Mutating a nanobody against an anthranilate synthase component I family protein

The target, an anthranilate synthase component I family protein from Microbacteriaceae, has this sequence: MHYSHQAQLSEITGLPVLGESSVTFWTSNAPHIIAARDDAGWSLLESTGSLVGEFVSDNGGFTIVSDDGDAVERFDNWRSAVRHILRRGLRAA

The binder, a nanobody, starts as: DVQLVESGGGLVQPGGSLRLSCAASESIFRGSAMAWYRQGPGEQRELVAVIVSPNFIKYADSVKGRFTISRDNAKNMVYLLMSNLRPEDTAVYYCNRGDREPWGQGTQVTVSS

This is the structural model for those sequences.
């Protein structure tokens, strides 16, 4: 049996590229998954598969995208975007 | 608004198969994670399967090995191939982008001997 690392978000060195394995990290007691959606977009999911939020790279930064695809908020780095999604979620938009 | 139209449901015997289809609008759903949900009588809606890309697909434990989700981005279509169906799979099936409004009408799947 193979165990996944219980890596924290700060230990993840980069976003997955389309065609590569997803990245798993832990928040408190719950694993979360970042999966490449396309060349410039990512989905953040709970370990169950439930979509928590999505973000895209643009102009050297990262933008959280709402349920309707509208830009919600922009960050200089992807970890900040992920943390924002985890704290507030797309439903806060 | 995003428009979602589910189809392919019907009455089937236990052990049977069905293929569900979901037509999604061409808006932001092209490329977004897409999922199938189901809701049985008197039950809460539950996640059945999610597909983000060909490299990321997950299933609920109750359907793993029996159901297959797929997508055709050129046609904005999402599919759910259901095999070895059981009475417990009886539900209205919905496709959605992450358990949020708006929802389609769904397609009824009934598994009965």
């Amino acid at each position: 049996m193979h165990y996944s690392h219980q890596a924290q978000l700060s230990e993840i060195t980069g976003l997955p590229v389309l065609g590569e394995s997803s990245v798993t990290f832990w928040t408190s007691n719950a694993p979360h998954i970042i999966a490449a959606r396309d060349d410039a977009g990512w989905s953040l999911l709970e370990s169950t598969g439930s979509l928590v939020g999505e973000f895209v790279s643009d102009n050297g930064g990262f933008t959280i995208v709402s349920d309707d695809g509208d830009a919600v908020e922009r960050f200089d780095n992807w970890r900040s975007a992920v943390r924002h999604i985890l704290r507030r979620g797309l439903r806060a938009a | 608004d995003v428009q979602l139209v589910e189809s392919g449901g019907g009455l089937v015997q236990p052990g049977g198969s069905l293929r569900l289809s979901c037509a999604a609008s061409e808006s932001i759903f092209r490329g977004s994670a897409m999922a199938w949900y189901r809701q049985g009588p008197g039950e809460q809606r539950e996640l059945v399967a999610v597909i983000v890309s060909p490299n990321f697909i997950k299933y609920a434990d109750s359907v793993k090995g029996r159901f297959t989700i797929s997508r055709d981005n050129a046609k904005n279509m999402v599919y759910l191939l259901m095999s070895n169906l059981r009475p417990e799979d009886t539900a209205v099936y919905y496709c959605n982008r992450g358990d949020r409004e708006p929802w389609g009408q769904g397609t009824q799947v009934t598994v009965s001997s």

Numbering runs sequentially along each chain, without an antibody scheme. The target's site combines strand residues, including Ile33, Ala35, Arg37, Leu45 and Glu54, with loops carrying Gly19, Ser47 to Leu51, and Asp67. The binder's positions 28 to 33 lie in CDR1, 50 to 58 in CDR2, and 97 to 101 in CDR3. All structures and binding outcomes here are computed predictions, not measurements. Each candidate is compared with the parent sequence, the best design up to that point.

Will A33N with R97L let the binder engage the target more strongly? No, predicted binding is far weaker. The parent's Ala33 rests on target Leu51 and hydrogen-bonds through its backbone to Glu54, while its Arg97 forms a salt bridge with that glutamate. Leucine cannot pair with an acid, and asparagine may crowd the spot. No reliable pose emerges.

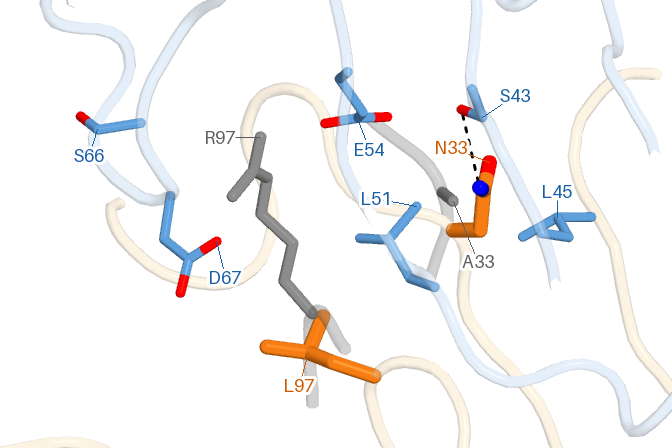
A33N and R97L near target Leu51, Glu54 and Asp67, with old side chains gray, new ones orange and target residues blue. The close-ups each come from a single predicted structure, whose polar contacts are dashed; the text follows the consensus of the predictions, so the two can differ.

Do V52R and G98A sacrifice binding strength? Yes, a great deal is predicted to be lost. Binder Val52 nestles against target Ala35, Arg37, Ser43 and Leu45, whereas Gly98 only grazes Leu51. A long, positive side chain beside Arg37 is the likelier problem, though the model cannot place this candidate confidently.

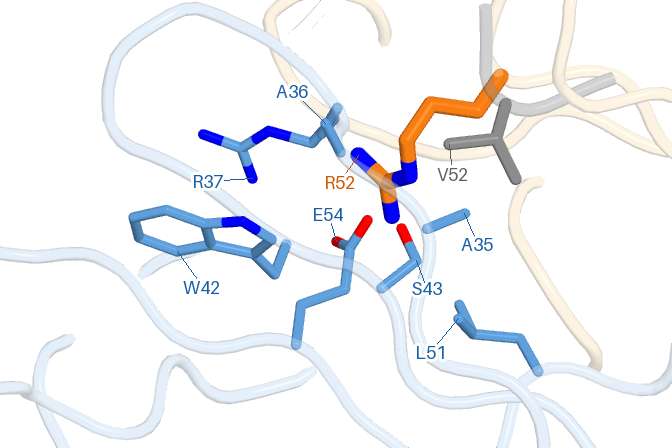
V52R, laid onto the parent's pose, near target Ala35, Arg37 and Ser43.

Does the I28Y, K58T variant bind more tightly than the parent sequence? No, about as tightly, by prediction. Binder position 28 has no lasting contact either way. Thr58 gives up lysine's hydrogen bond to the target's Ser47 backbone and its packing on Gly49, and the binder's Arg97 loses its bridge to Glu54. The contacts do not explain why this costs nothing overall.

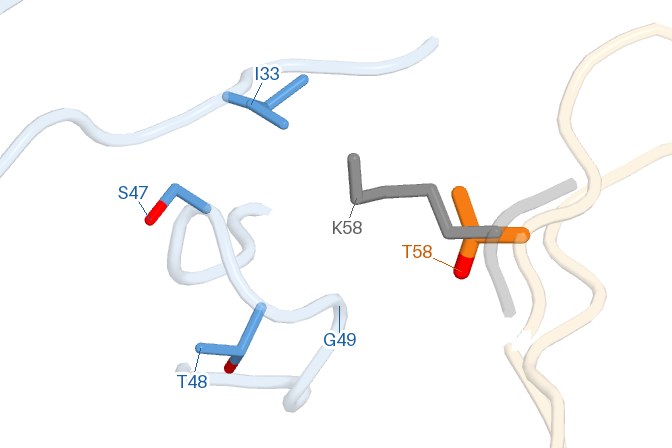
K58T near target Ser47, Thr48 and Gly49.

Imagine a binder differing from the parent only by G31Q, R97F and D99F. How would its affinity compare? Predicted affinity is much lower, with no dependable pose. The parent's Gly31 just brushes target Arg37, and its Asp99 has no regular partner. Phe97 puts an uncharged ring where arginine met target Glu54 and Asp67, which may contribute.

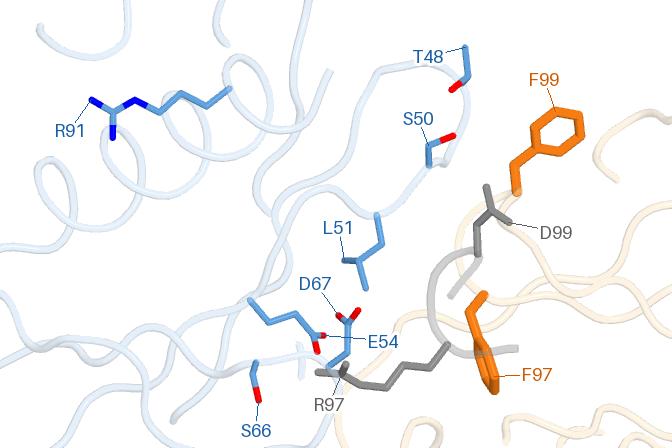
R97F and D99F near target Leu51, Glu54 and Asp67.

Are G31R and K58E harmful or helpful to the complex? Harmful, in the prediction. Binder Arg31 only skims target Arg37, as glycine did. Glu58 loses lysine's contacts with target Ser47 and Gly49, although the binder's framework Leu47 gains one with Thr48. Since Thr58 shed the same contacts harmlessly, the new charges are a more plausible cause.

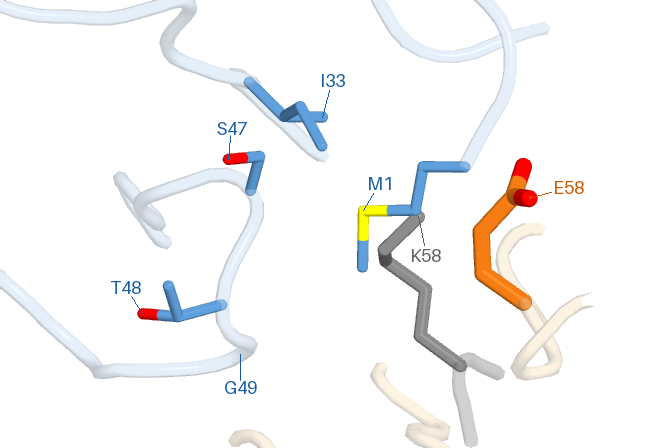
K58E near target Ile33, Ser47 and Gly49.

Do G31A, V52I and R100A impair binding? Yes, predicted binding is badly impaired and the pose is uncertain. Ala31 adds a methyl near target Arg37, Ile52 enlarges a valine already surrounded by target residues, and Ala100 cannot keep arginine's salt bridge to target Asp67. Their effects cannot be separated.

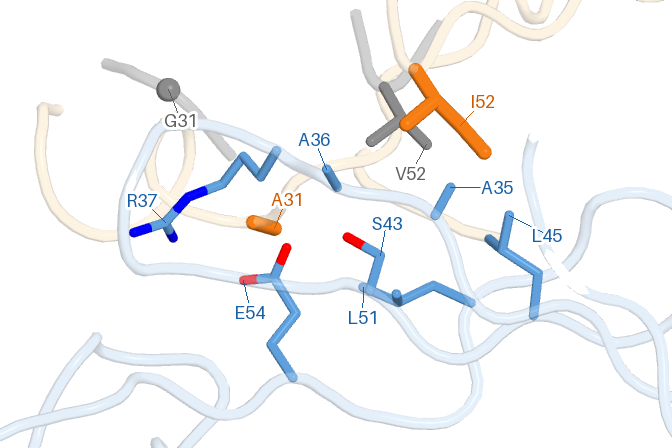
V52I and G31A near target Ala35, Arg37 and Leu45.

Will S53N with R97Y make the binder engage more strongly? No, less strongly, according to the model, which settles on no pose. The parent's Ser53 lies at the fringe of target Leu18, Ala36 and Arg37. Tyr97 can donate a hydrogen bond but lacks the charge that presumably suits target Glu54 and Asp67.

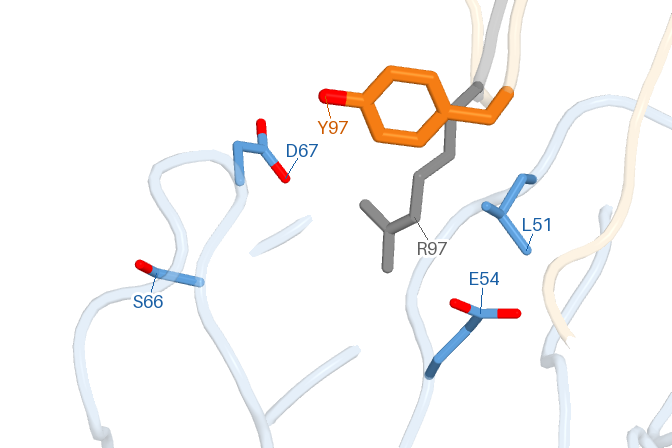
R97Y near target Leu51, Glu54 and Asp67.

Is binding strength sacrificed by V50L, F56H and R97I? Yes, heavily, in the prediction, and no trustworthy pose remains. Binder Val50 lies against target Gly49, and Phe56 covers Ser22, Ile33, Ala35 and Leu45. Leucine needs more room, histidine is probably too polar for that largely greasy patch, and Ile97 again removes the charge.

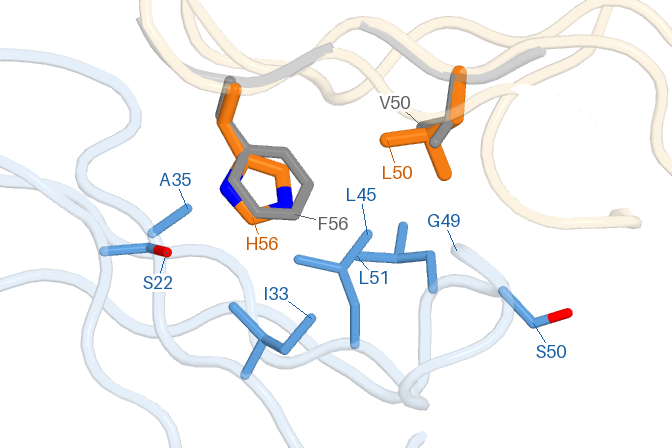
F56H and V50L, laid onto the parent's pose, near target Ile33, Leu45 and Gly49.

Does the G31S, V50T, E101K variant bind more tightly than the parent? Yes, it is predicted to bind more tightly. Binder Ser31 makes a backbone hydrogen bond to target Arg37. Thr50, shaped like valine but bearing a hydroxyl, keeps the packing on target Gly49 and adds a hydrogen bond to its backbone. Position 101 stays out of steady contact. The new bonds plausibly explain the gain, and all three mutations enter the parent sequence.

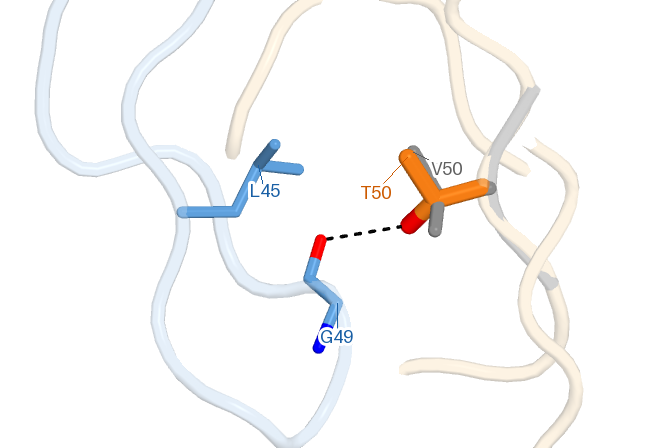
V50T near target Leu45 and Gly49.

Suppose this parent changes only by T50G and R97I. How would its affinity compare? It is expected to be far lower, and the pose is unresolved. Glycine has no side chain to pack or bond with target Gly49, and isoleucine offers target Glu54 no countercharge.

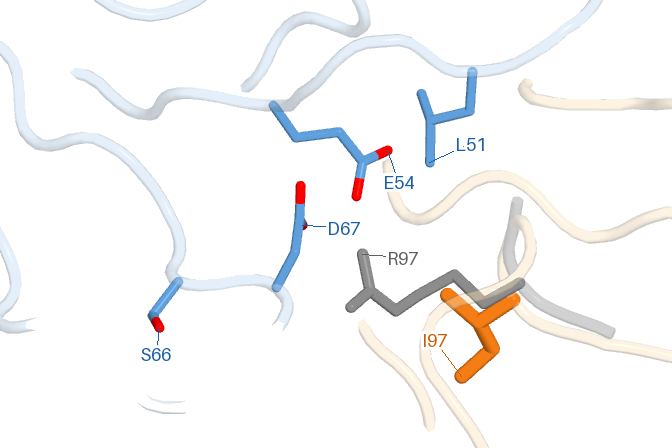
R97I, laid onto the parent's pose, near target Leu51, Glu54 and Asp67.

Are S32G, F56Y and R100W harmful or helpful? Very harmful, as modelled. Binder Gly32 loses serine's hydrogen bond to target Glu54, and Tyr56 retains only Ile33 from phenylalanine's patch. Trp100 still leans on target Leu51 and Asp67, but without arginine's salt bridge or its hydrogen bonds to the Leu51 and Val52 backbone. The binder shifts, also breaking its Ser31 and Lys58 hydrogen bonds.

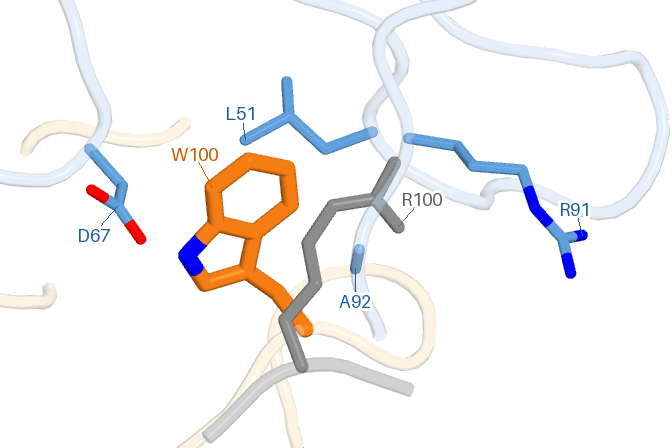
R100W, with the old binder laid onto the new pose, near target Leu51 and Asp67.

Do S32H, F56Q and K58S impair binding? Yes, severely, by prediction, leaving no credible pose. His32 is much bulkier than the serine that bonds to target Glu54, Gln56 brings a polar amide to the hydrophobic patch, and Ser58 is probably too short to reach target Ser47.

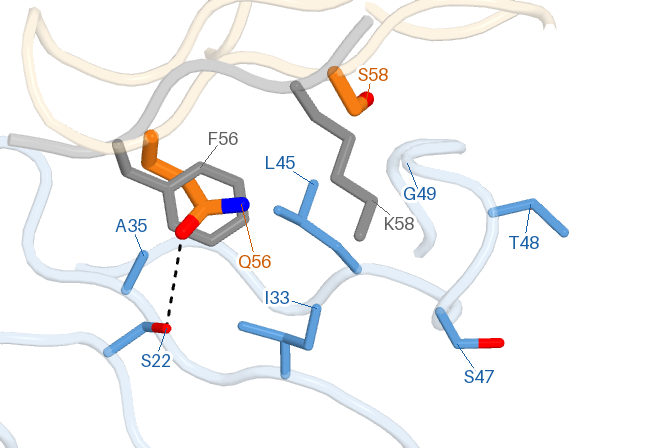
F56Q and K58S near target Ile33, Leu45 and Ser47.

Will S32T, T50Y and N55D let the binder engage more strongly? No, computed binding is far weaker, without a firm pose. Thr32 keeps a hydroxyl for target Glu54 but adds a branch, Tyr50 may be too large to lie against target Gly49, and Asp55 introduces a charge where asparagine touches target Gly19.

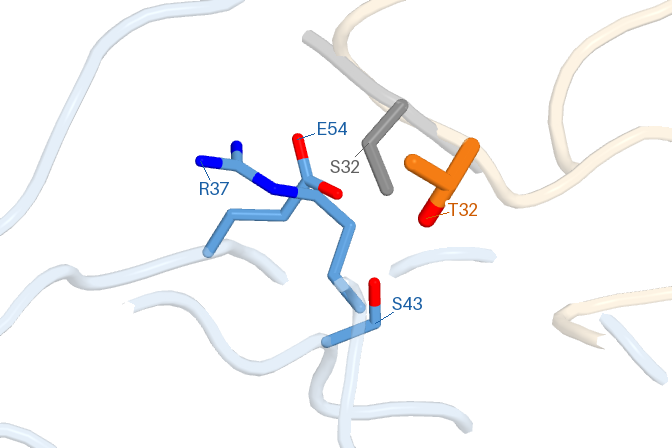
S32T near target Arg37, Ser43 and Glu54.

Do I57K and D99E sacrifice binding strength? No, predicted strength improves. Neither position touches the target consistently, before or after. Elsewhere, binder Ile28 gains packing on target Gly69 and Lys58 on target Ile33, while Arg100 lets go of target Leu51 and Val52. The benefit may be indirect, through loop positioning, but the contacts leave the cause open. Both mutations join the parent sequence.

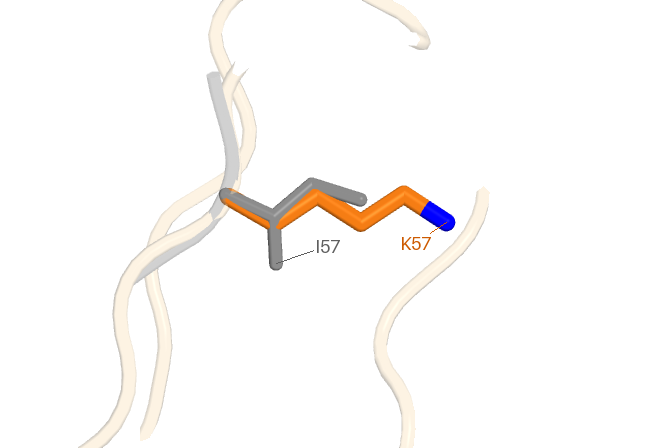
I57K, with no target residue close enough to be drawn.

Does the K58S, R97Y, R100W variant bind more tightly than this parent? No, far less tightly in the model, which cannot place it reliably. Three positive charges go at once: the binder's Lys58 by target Ser47, its Arg97 at Glu54, and its Arg100, now hydrogen-bonded to the Asp67 backbone. Aromatic rings seem poor substitutes beside these acids.

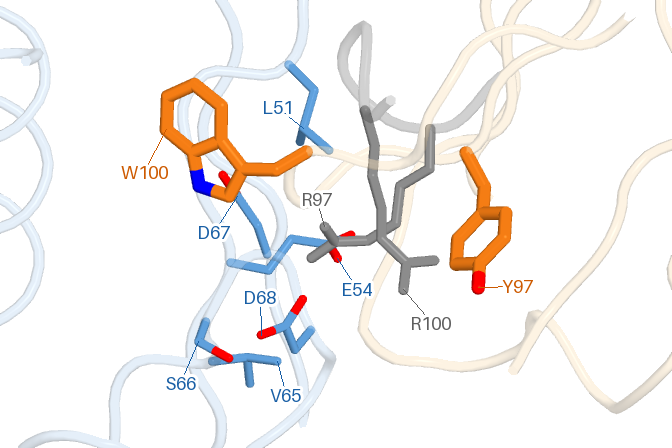
R97Y and R100W, laid onto the parent's pose, near target Glu54 and Asp67.

Picture the parent with only V52L and K58N changed. How would its affinity compare? Much lower affinity is predicted, with no convincing pose. Leu52 is longer than the valine fitted between target Ala35 and Leu45, and Asn58 lacks lysine's reach toward Ile33 and Ser47. Every replacement of binder Val52 has been larger and fared badly, suggesting limited room.

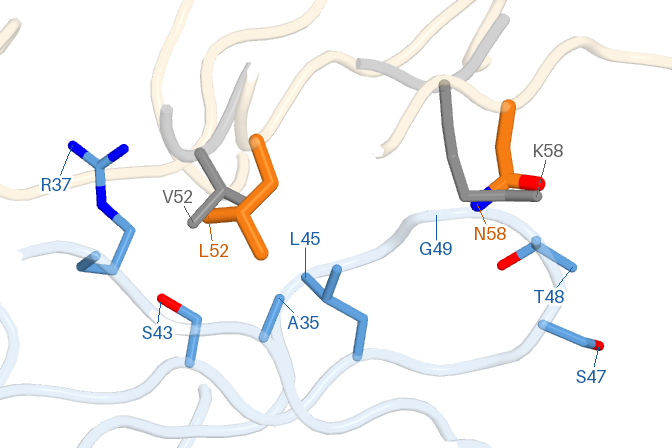
V52L and K58N near target Ala35, Leu45 and Ser47.

Are S32W, F56Y and R97E harmful or helpful? Strongly harmful, by prediction, and the pose is in doubt. Trp32 replaces a small partner of target Glu54 with a large ring, Glu97 likely repels that same acid, and Tyr56 brings a hydroxyl to the hydrophobic patch.

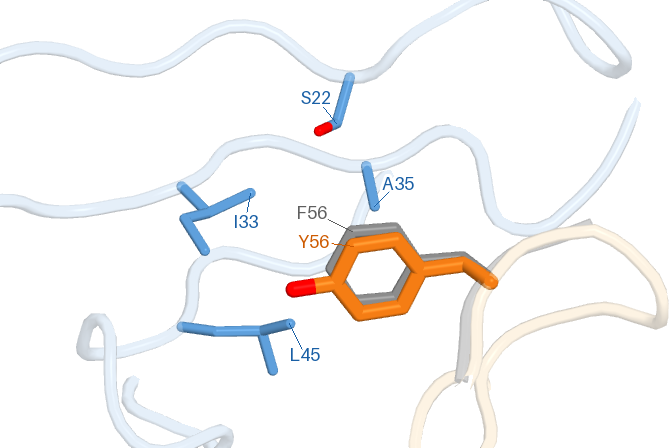
F56Y, laid onto the parent's pose, near target Ser22, Ile33, Ala35 and Leu45.

The best design carries G31S, V50T, I57K, D99E and E101K. It is predicted to bind far better than the start, with moderate confidence in its interface. Its sequence is: DVQLVESGGGLVQPGGSLRLSCAASESIFRSSAMAWYRQGPGEQRELVATIVSPNFKKYADSVKGRFTISRDNAKNMVYLLMSNLRPEDTAVYYCNRGERKPWGQGTQVTVSS

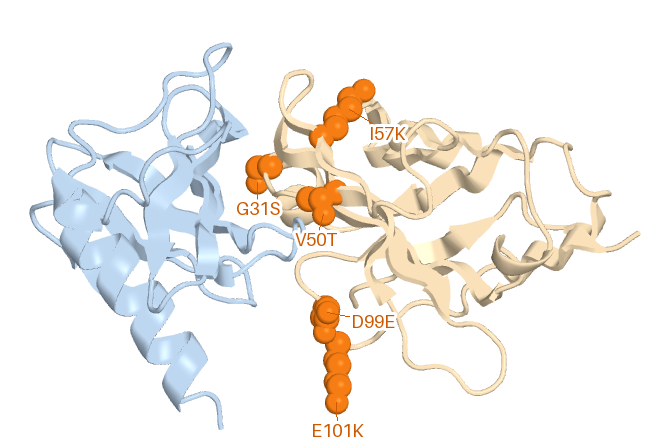
The final complex, with the target pale blue, the binder pale orange and side chains that differ from the start as orange spheres.

What does this target want from a binder? Because mutations always came in groups, these preferences are inferences. The predictions favor a compact Val52 and a nonpolar, aromatic Phe56 on the binder, covering the patch around target Ala35 and Leu45. They favor small Ser32 and Ala33 plus a positive Arg97 around target Glu54, and Arg100 by target Asp67. Small hydroxyl-bearing residues suit binder positions 31 and 50, near target Arg37 and the Gly49 backbone. Binder Lys58 contacts the target's Ser47 loop but appeared dispensable in one candidate, and the best design also has Lys57, Glu99 and Lys101 outside steady contact.

The predictions argue against extra bulk at binder positions 32, 50 and 52, stripping the side chain from 32 or 50, polar groups at 56, an acid at 58, and removing the positive charge at 97 or 100.